# Tuning a nanobody against an Fe-S metabolism associated protein

The starting design is a 121-residue nanobody (VHH) that uses all three CDRs and part of its framework to meet an Fe-S metabolism associated domain-containing protein from Desulfobaculum bizertense.

Target sequence: MSIEQRQEQILKTLNAFPNASDRYEYIIERGITQPQMDESERAKALRVPECKTGIWMNMSHDGKTLSLRLDSDSIIMRGILSLIQSVFHGADCTELENAAFTLHEAMDIGDFMNSDRAQGLSQLMQRIRHAASS

Starting nanobody: QVQLQESGGGLVQAGGSLRLSCAASGRGFSILIGGWYRQAPGKERELVATIENSGGTDYADSVRGRFTIARDNAKNTVYLQMNSLNPEDTAVYYCNALARLPGTTRYTFYWGQGTQVTVSS

Predicted complex (target, then binder):
Amino acid sequence: MSIEQRQEQILKTLNAFPNASDRYEYIIERGITQPQMDESERAKALRVPECKTGIWMNMSHDGKTLSLRLDSDSIIMRGILSLIQSVFHGADCTELENAAFTLHEAMDIGDFMNSDRAQGLSQLMQRIRHAASS
Amino acid sequence: QVQLQESGGGLVQAGGSLRLSCAASGRGFSILIGGWYRQAPGKERELVATIENSGGTDYADSVRGRFTIARDNAKNTVYLQMNSLNPEDTAVYYCNALARLPGTTRYTFYWGQGTQVTVSS
Repeated sequence: MSIEQRQEQILKTLNAFPNASDRYEYIIERGITQPQMDESERAKALRVPECKTGIWMNMSHDGKTLSLRLDSDSIIMRGILSLIQSVFHGADCTELENAAFTLHEAMDIGDFMNSDRAQGLSQLMQRIRHAASS
Repeated sequence: QVQLQESGGGLVQAGGSLRLSCAASGRGFSILIGGWYRQAPGKERELVATIENSGGTDYADSVRGRFTIARDNAKNTVYLQMNSLNPEDTAVYYCNALARLPGTTRYTFYWGQGTQVTVSS
């Protein structure tokens, strides 16, 4: 599936919930089940500096396929990051330059997800696009 | 059984402050995520603030800078300090907690009964 198709499936899943509380609970459940990096893995990862909440990113590519692993100490953020990871991990690097990155807007579950998270996610998305371009 | 009890609501004039408390009672559980929701008449319940066991906090944009969520783990209590209140903050405020009971592997959301906050102009 393309990056666009993966994002569309996540949007469909999130929009199928009847209210923002159910969407919030879904994100929390993903955060609980998302495996955390151990200390050795975190030591090799980039700590994303623009976010107060600790976000660790291990990102690489072989010119064709993106490898992406994301982690956080926050359960809520891990849930959000698990969705981002499911879209971009294993993606074709040539898709990244031309893909619309709409996921951060879609994961703003109305007014329940605050603007600081939306901005932090936008910075994370910029890093994903930039790293694949360089 | 986990029971959540809100307190600290009431009537206050615009520009005033209130501090809500949510005390959790019950045997041997810990709150993983605590939160405050509110529901005004004719509106859906909306998330106001959350606090994780790690200390991380999040706020709805409408209350950012005015409300502060805090927790006291020794007392199993979550607080909401509400400053610079305006009439649009009038609502029933509900405490909510995600917790796991001892001897179980599931996390469950528990809800308080609500406390009324009324802000007059």

Numbering runs sequentially along each chain, not by an antibody scheme. Nothing here is measured: the structures are predictions, and every binding outcome is inferred from them.

In CDR1, Leu32 and Ile33 rest on the target's Ile75, with Ile33 also reaching Ile28 and Ile76. In CDR2, Glu52 hydrogen bonds to the target's Ser74 and Ile75 backbone, while Asp58 bonds to its Asn114 and forms a salt bridge with its Arg117. The nanobody's Leu47 and Thr50 cover target Tyr24, and CDR3 lays Tyr107 and Phe109 along the target helix bearing Glu25, Ile28 and Ile32.

Each mutant is built on, and compared with, the best design so far, called the incumbent.

## 1. E52P/D58S

With E52P/D58S, predicted affinity falls sharply. No reliable binding arrangement emerges, so only the old contacts can guide us. Proline cannot reproduce Glu52's hydrogen bonds to the target's Ser74 and Ile75, and serine cannot form a salt bridge with target Arg117. Either loss could be responsible.

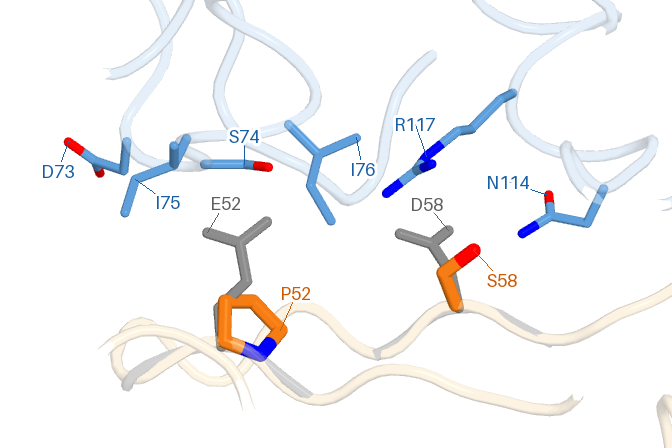
E52P/D58S laid onto the earlier pose, with old side chains gray, new ones orange and target residues, including Ser74, Ile75, Asn114 and Arg117, blue. These views use one predicted model apiece and draw its polar contacts as dashes; the discussion ignores those that don't recur across predictions.

## 2. E52W/D58S

The predicted effect of E52W/D58S is strongly negative. Again the model cannot place the nanobody with confidence. Tryptophan offers plenty of surface but no carboxylate to accept the target's hydrogen bonds, though the accompanying D58S prevents us from blaming it alone.

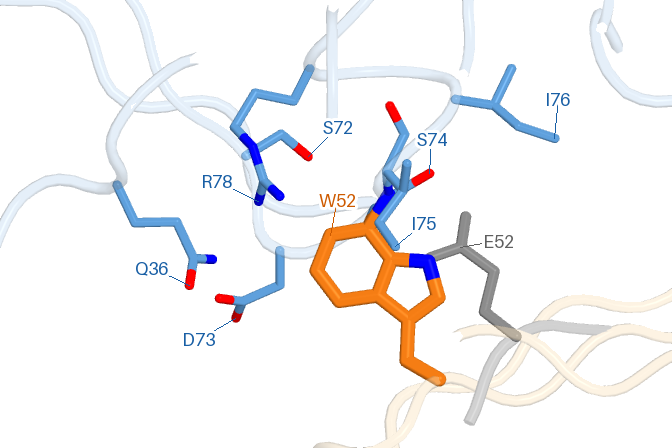
E52W beside the target's Asp73, Ser74, Ile75 and Ile76.

## 3. G56F

G56F is predicted to be helpful, and this mutant becomes the incumbent. Gly56 in CDR2 has no side chain and no lasting contact, whereas phenylalanine lies against the target's loop residues Asp73 and Ser74. The likely benefit is newly buried surface: even a polar loop has backbone and carbon atoms for a flat ring to cover.

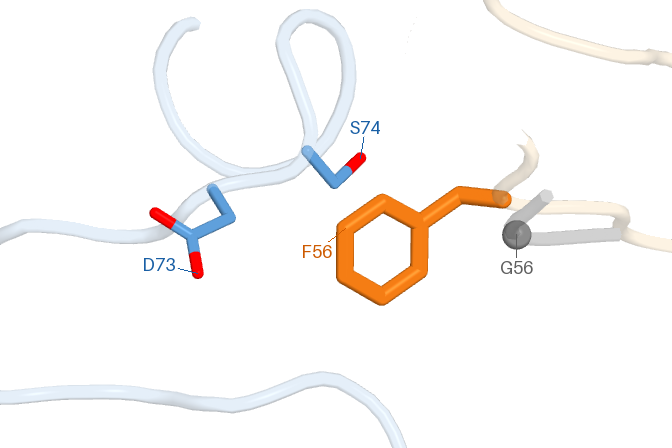
G56F with target residues Asp73 and Ser74.

## 4. E52T/N53Y/D58E

Predicted affinity drops steeply for E52T/N53Y/D58E, and the complex has no dependable pose. In the incumbent, Glu52 bonds to the target's Ser74 and the backbone of Ile75 and Ile76, which threonine is probably too short to do. The mutant also enlarges Asn53, which only grazes target Ile75, and lengthens the partner of target Arg117. These effects cannot be separated.

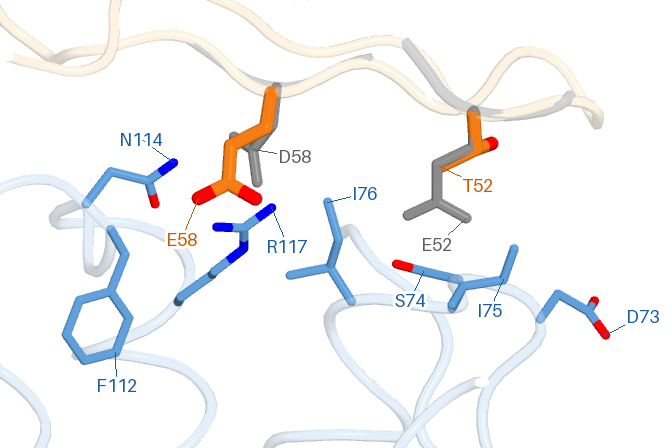
E52T and D58E laid onto the earlier pose, near target residues Ser74, Ile75, Ile76, Asn114 and Arg117.

## 5. L32G/F109L

L32G/F109L is predicted to be harmful. Glycine gives up the contacts that CDR1's Leu32 makes with the target's Ile32 and Ile75. In CDR3, Leu109 keeps target Glu25 but no longer reaches Ile28. Both substitutions strip cover from hydrophobic target side chains, and new contacts from the nanobody's Phe56 and Leu98 apparently do not compensate.

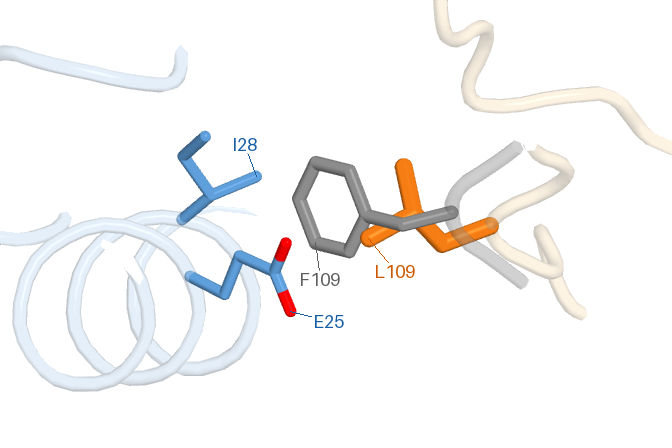
F109L with target residues Glu25 and Ile28.

## 6. F56R

F56R has a large negative predicted effect. Arginine forms a salt bridge with the target's Asp73 and still touches Ser74, which sounds attractive, but it also brings a positive charge close to target Arg117. That repulsion, together with the loss of the ring, plausibly outweighs the new ion pair. Check all the neighbours before adding a charge.

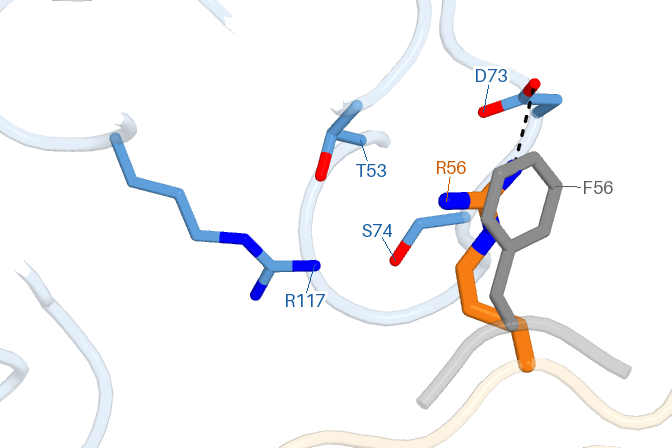
F56R among the target's Thr53, Asp73, Ser74 and Arg117.

## 7. E52I/F109N

For E52I/F109N, predicted affinity falls a long way, and no trustworthy pose is found. Isoleucine at 52 might seem a match for the target's Ile75 and Ile76, but it cannot hydrogen bond to their backbone. Asparagine meanwhile replaces the ring that covers target Glu25 and Ile28, so two parts of the interface are disturbed at once.

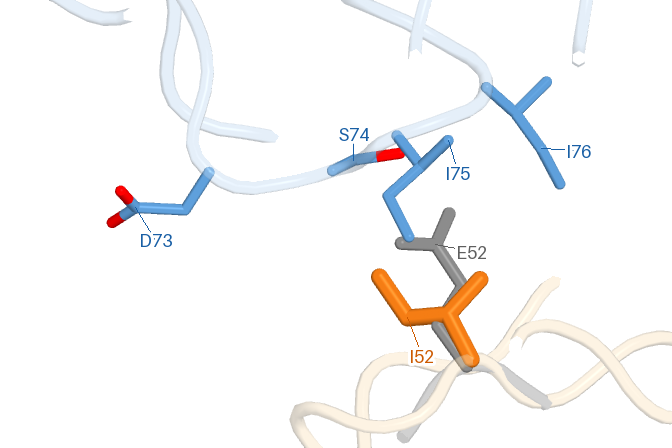
E52I laid onto the earlier pose, next to target residues Asp73, Ser74, Ile75 and Ile76.

## 8. L98V/Y107F

Predicted affinity rises with L98V/Y107F, and both CDR3 substitutions are carried forward. Leu98 only brushes the target's Ile28 and Ile32, while the smaller valine settles against Ile28. Tyr107 has no persistent contact in the incumbent, but phenylalanine lies on target Glu29 and Ile32. CDR3 seems to fit the helix more closely, even though the nanobody's Leu32 loses target Ile75. Neither substitution can claim the gain alone.

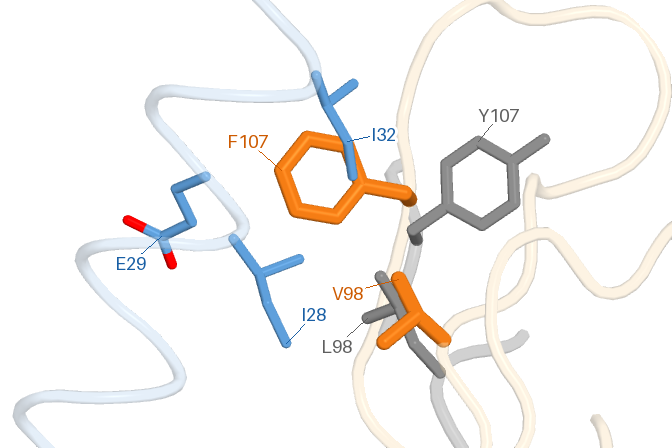
L98V and Y107F against the target's Ile28, Glu29 and Ile32.

## 9. N53I

N53I is predicted to be harmless but no help, so the incumbent stays. Asn53 in CDR2 is only marginally in touch with the target's Ile75, and isoleucine makes no stable contact. Added hydrophobicity presumably earns little when it has nothing to bury.

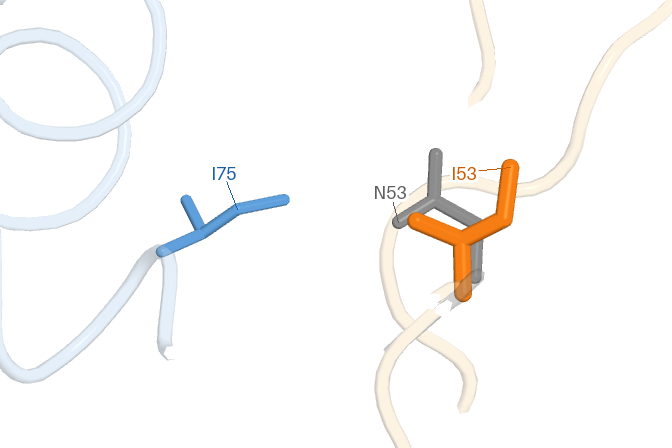
N53I near target Ile75.

## 10. N53I/R106G/F109W

The predicted effect of N53I/R106G/F109W is positive, and all three substitutions enter the incumbent. Ile53 just skims the target's Ile75, and position 106 stays clear of the target before and after. Trp109 keeps the contacts with target Glu25 and Ile28, extends to Glu29 and hydrogen bonds to it, something phenylalanine's ring cannot do. The nanobody's Thr50 also gains a hydrogen bond to target Tyr24. Tryptophan is the likeliest contributor, although it is not tested alone.

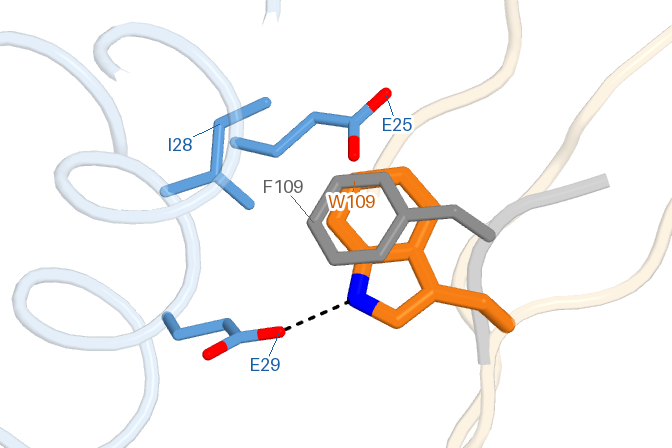
F109W with the target's Glu25, Ile28 and Glu29.

## 11. S54T/F56H/W109F

S54T/F56H/W109F lowers predicted affinity. Position 54 remains at the fringe of the target's Asp73. His56 keeps target Thr53 and Ser74 but loses Asp73, and Phe109 touches the same helix residues as tryptophan without the hydrogen bond to Glu29. The bond from Thr50 to target Tyr24 also disappears. This fits a preference for Phe56 and Trp109 without showing which matters more.

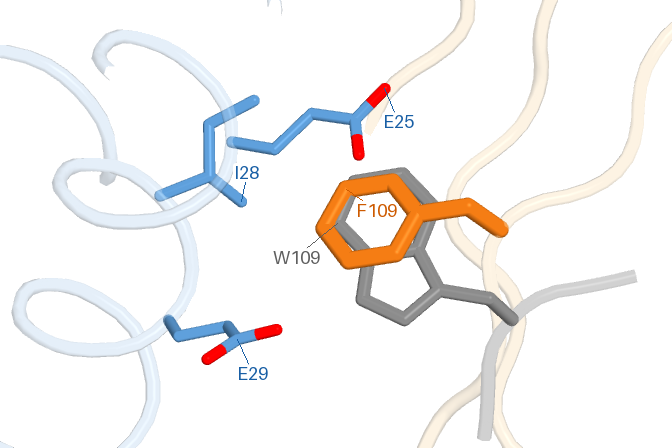
W109F with target residues Glu25, Ile28 and Glu29.

## 12. Y59H/F107L/W109Y

Y59H/F107L/W109Y is predicted to be harmful. Of the target's Glu29, Ile32 and Thr33, Leu107 retains only Ile32, and Tyr109 touches only Glu25. His59 loses tyrosine's faint contact with target Asp111 and Phe112. The nanobody shifts, gaining framework bonds to the target's Ser115 and Asp116 while loosening its hold on Tyr24. The reduced cover on the helix probably costs more than those bonds return.

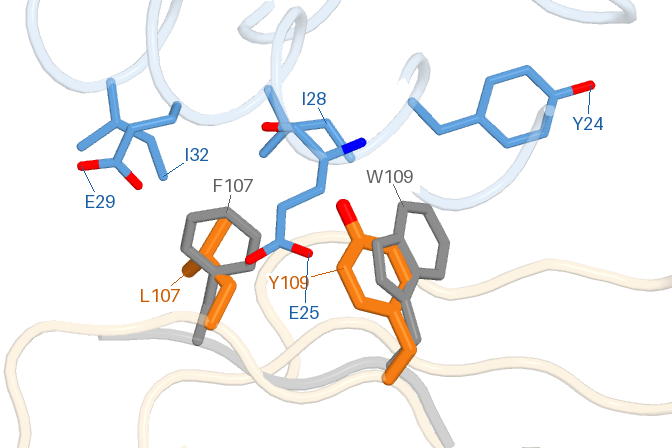
F107L and W109Y near target Glu25, Ile28, Glu29 and Ile32, with the old binder laid onto the new pose.

## 13. E52S/F56Q/F107Y

Predicted affinity falls with E52S/F56Q/F107Y. Ser52 keeps none of glutamate's contacts with the target's Ser74, Ile75 and Ile76. Gln56 touches only target Asp73, and Tyr107 holds Glu29 but lets go of Ile32 and Thr33. The nanobody can evidently still dock without Glu52, but all three positions engage less of the target.

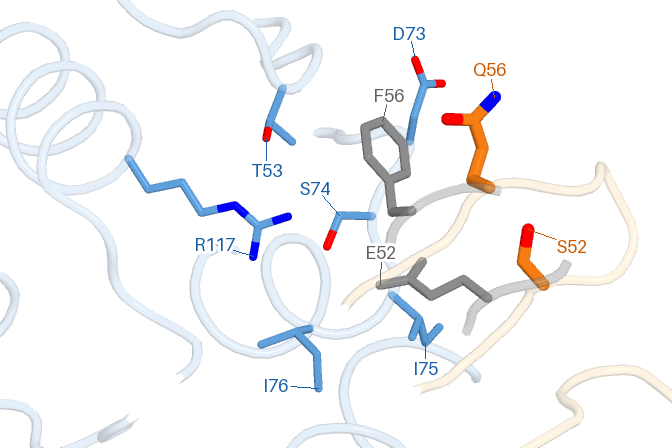
E52S and F56Q beside the target's Thr53, Asp73, Ser74, Ile75 and Ile76.

## 14. P102D

P102D leaves predicted affinity essentially unchanged and is not kept. Neither proline nor aspartate at this CDR3 position makes a lasting contact with the target, which probably explains why such a different side chain is tolerated.

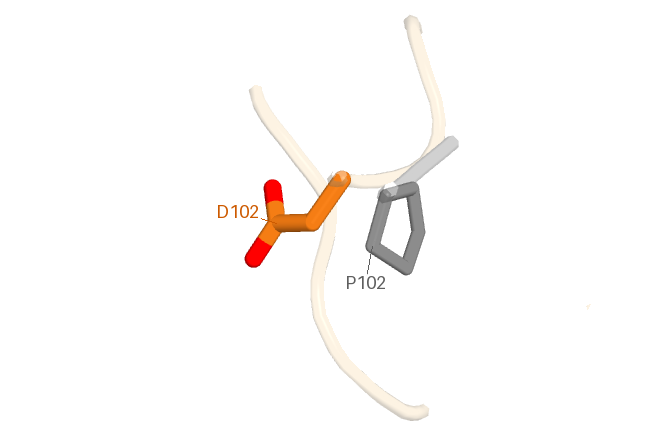
P102D, with no target residue close enough to be drawn.

## 15. D58E/V98L

D58E/V98L is predicted to be very harmful. Glu58 preserves aspartate's contacts with the target's Phe112, Asn114 and Arg117, salt bridge included. Leu98 only grazes target Ile32, on which valine now rests. Elsewhere, the nanobody's Phe107 loses target Glu29 and its Asp61 loses a backbone hydrogen bond to target Asp111. Two longer side chains may spoil a close fit, but these modest contact changes do not fully explain so large a drop.

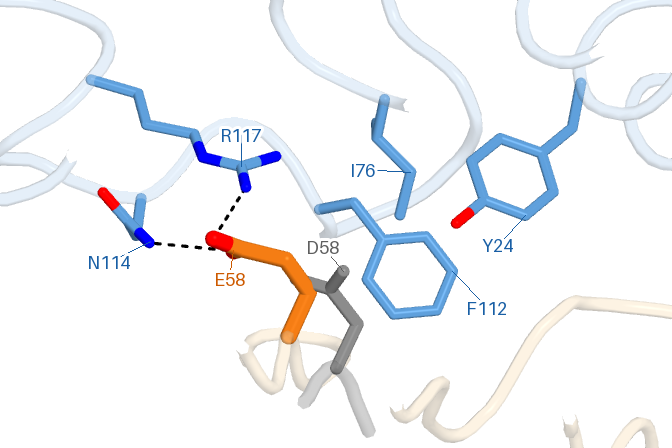
D58E with target residues Phe112, Asn114 and Arg117.

## 16. E52Y

On its own, E52Y makes predicted affinity fall sharply and leaves no convincing pose. As a single substitution, it ties the loss to position 52. Glutamate's carboxylate suits the target's Ser74 hydroxyl and the backbone amides of Ile75 and Ile76. Tyrosine probably cannot reproduce that network, and its bulk may add to the problem.

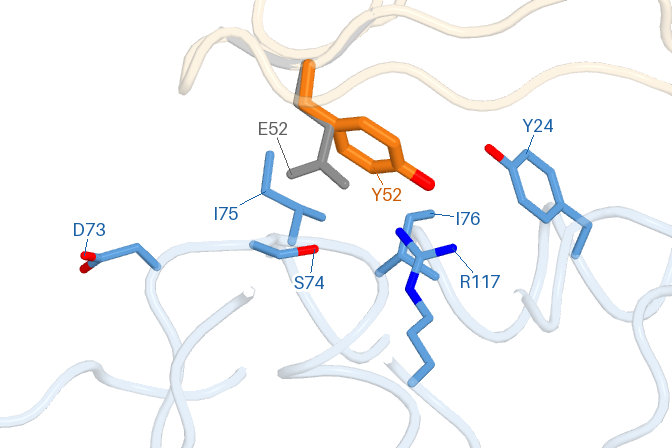
E52Y laid onto the earlier pose, near the target's Ser74, Ile75 and Ile76.

## 17. D58N

The predicted effect of D58N is neutral, and the incumbent stands. Asparagine still touches the target's Phe112, exchanges the Arg117 salt bridge for a hydrogen bond, and bonds to the Asp111 backbone in place of Asn114. The nanobody's Thr50 loses target Tyr24 without an evident net penalty. A negative charge at 58 thus looks dispensable when a similarly sized polar group takes over.

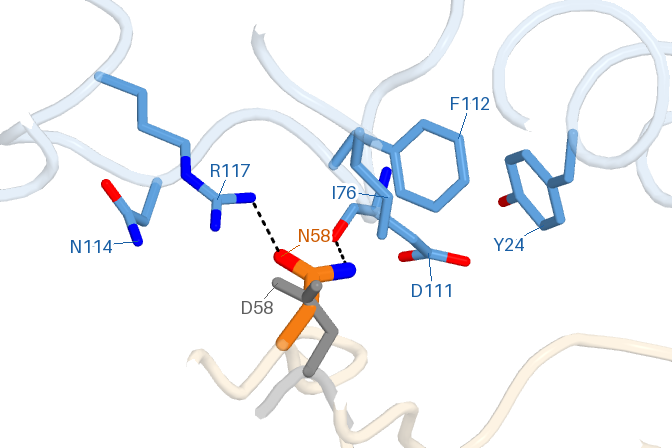
D58N among target residues Asp111, Phe112, Asn114 and Arg117.

## What this target wants from a binder

The best design overall is mutant 10, which carries N53I/G56F/L98V/R106G/Y107F/F109W. Its predicted affinity is far above that of the start, and its interface is modelled with confidence.

Final nanobody: QVQLQESGGGLVQAGGSLRLSCAASGRGFSILIGGWYRQAPGKERELVATIEISGFTDYADSVRGRFTIARDNAKNTVYLQMNSLNPEDTAVYYCNAVARLPGTTGFTWYWGQGTQVTVSS

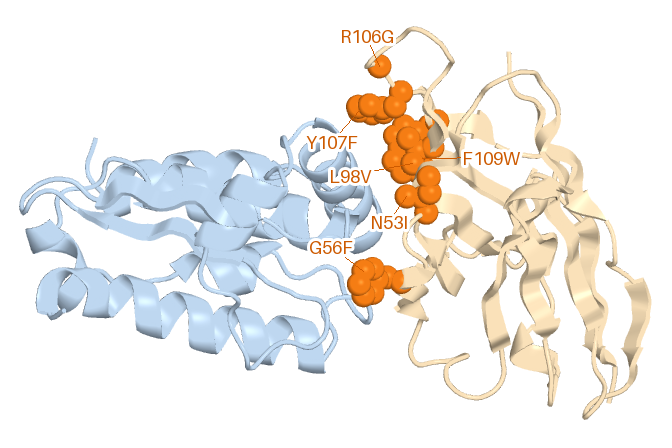
The final complex, with the target pale blue, the binder pale orange and side chains that differ from the start as orange spheres.

On the target's Asp73 to Ile76 stretch, the predictions favor Glu52 as a hydrogen bond acceptor, with Phe56 covering target Thr53, Asp73 and Ser74. Every mutant lacking Glu52 has lower predicted affinity, though only tyrosine is tested alone.

On the target helix from Glu25 to Thr33, they favor compact Val98, nonpolar Phe107 and Trp109, which combines a broad ring with a donor for Glu29. The evidence here comes from combined substitutions. The nanobody's Leu32 and Ile33 complete the cover over the target's isoleucines, while Leu47 and Thr50 lie on its Tyr24.

Near the target's Phe112 and Arg117, the predictions favor a short polar side chain at 58, either aspartate or asparagine. Nanobody positions 53 and 102 tolerate the substitutions tried alone there.

They argue against replacing Glu52, putting arginine at 56 beside target Arg117, shrinking the side chains that cover the helix, or lengthening 58 and 98 together.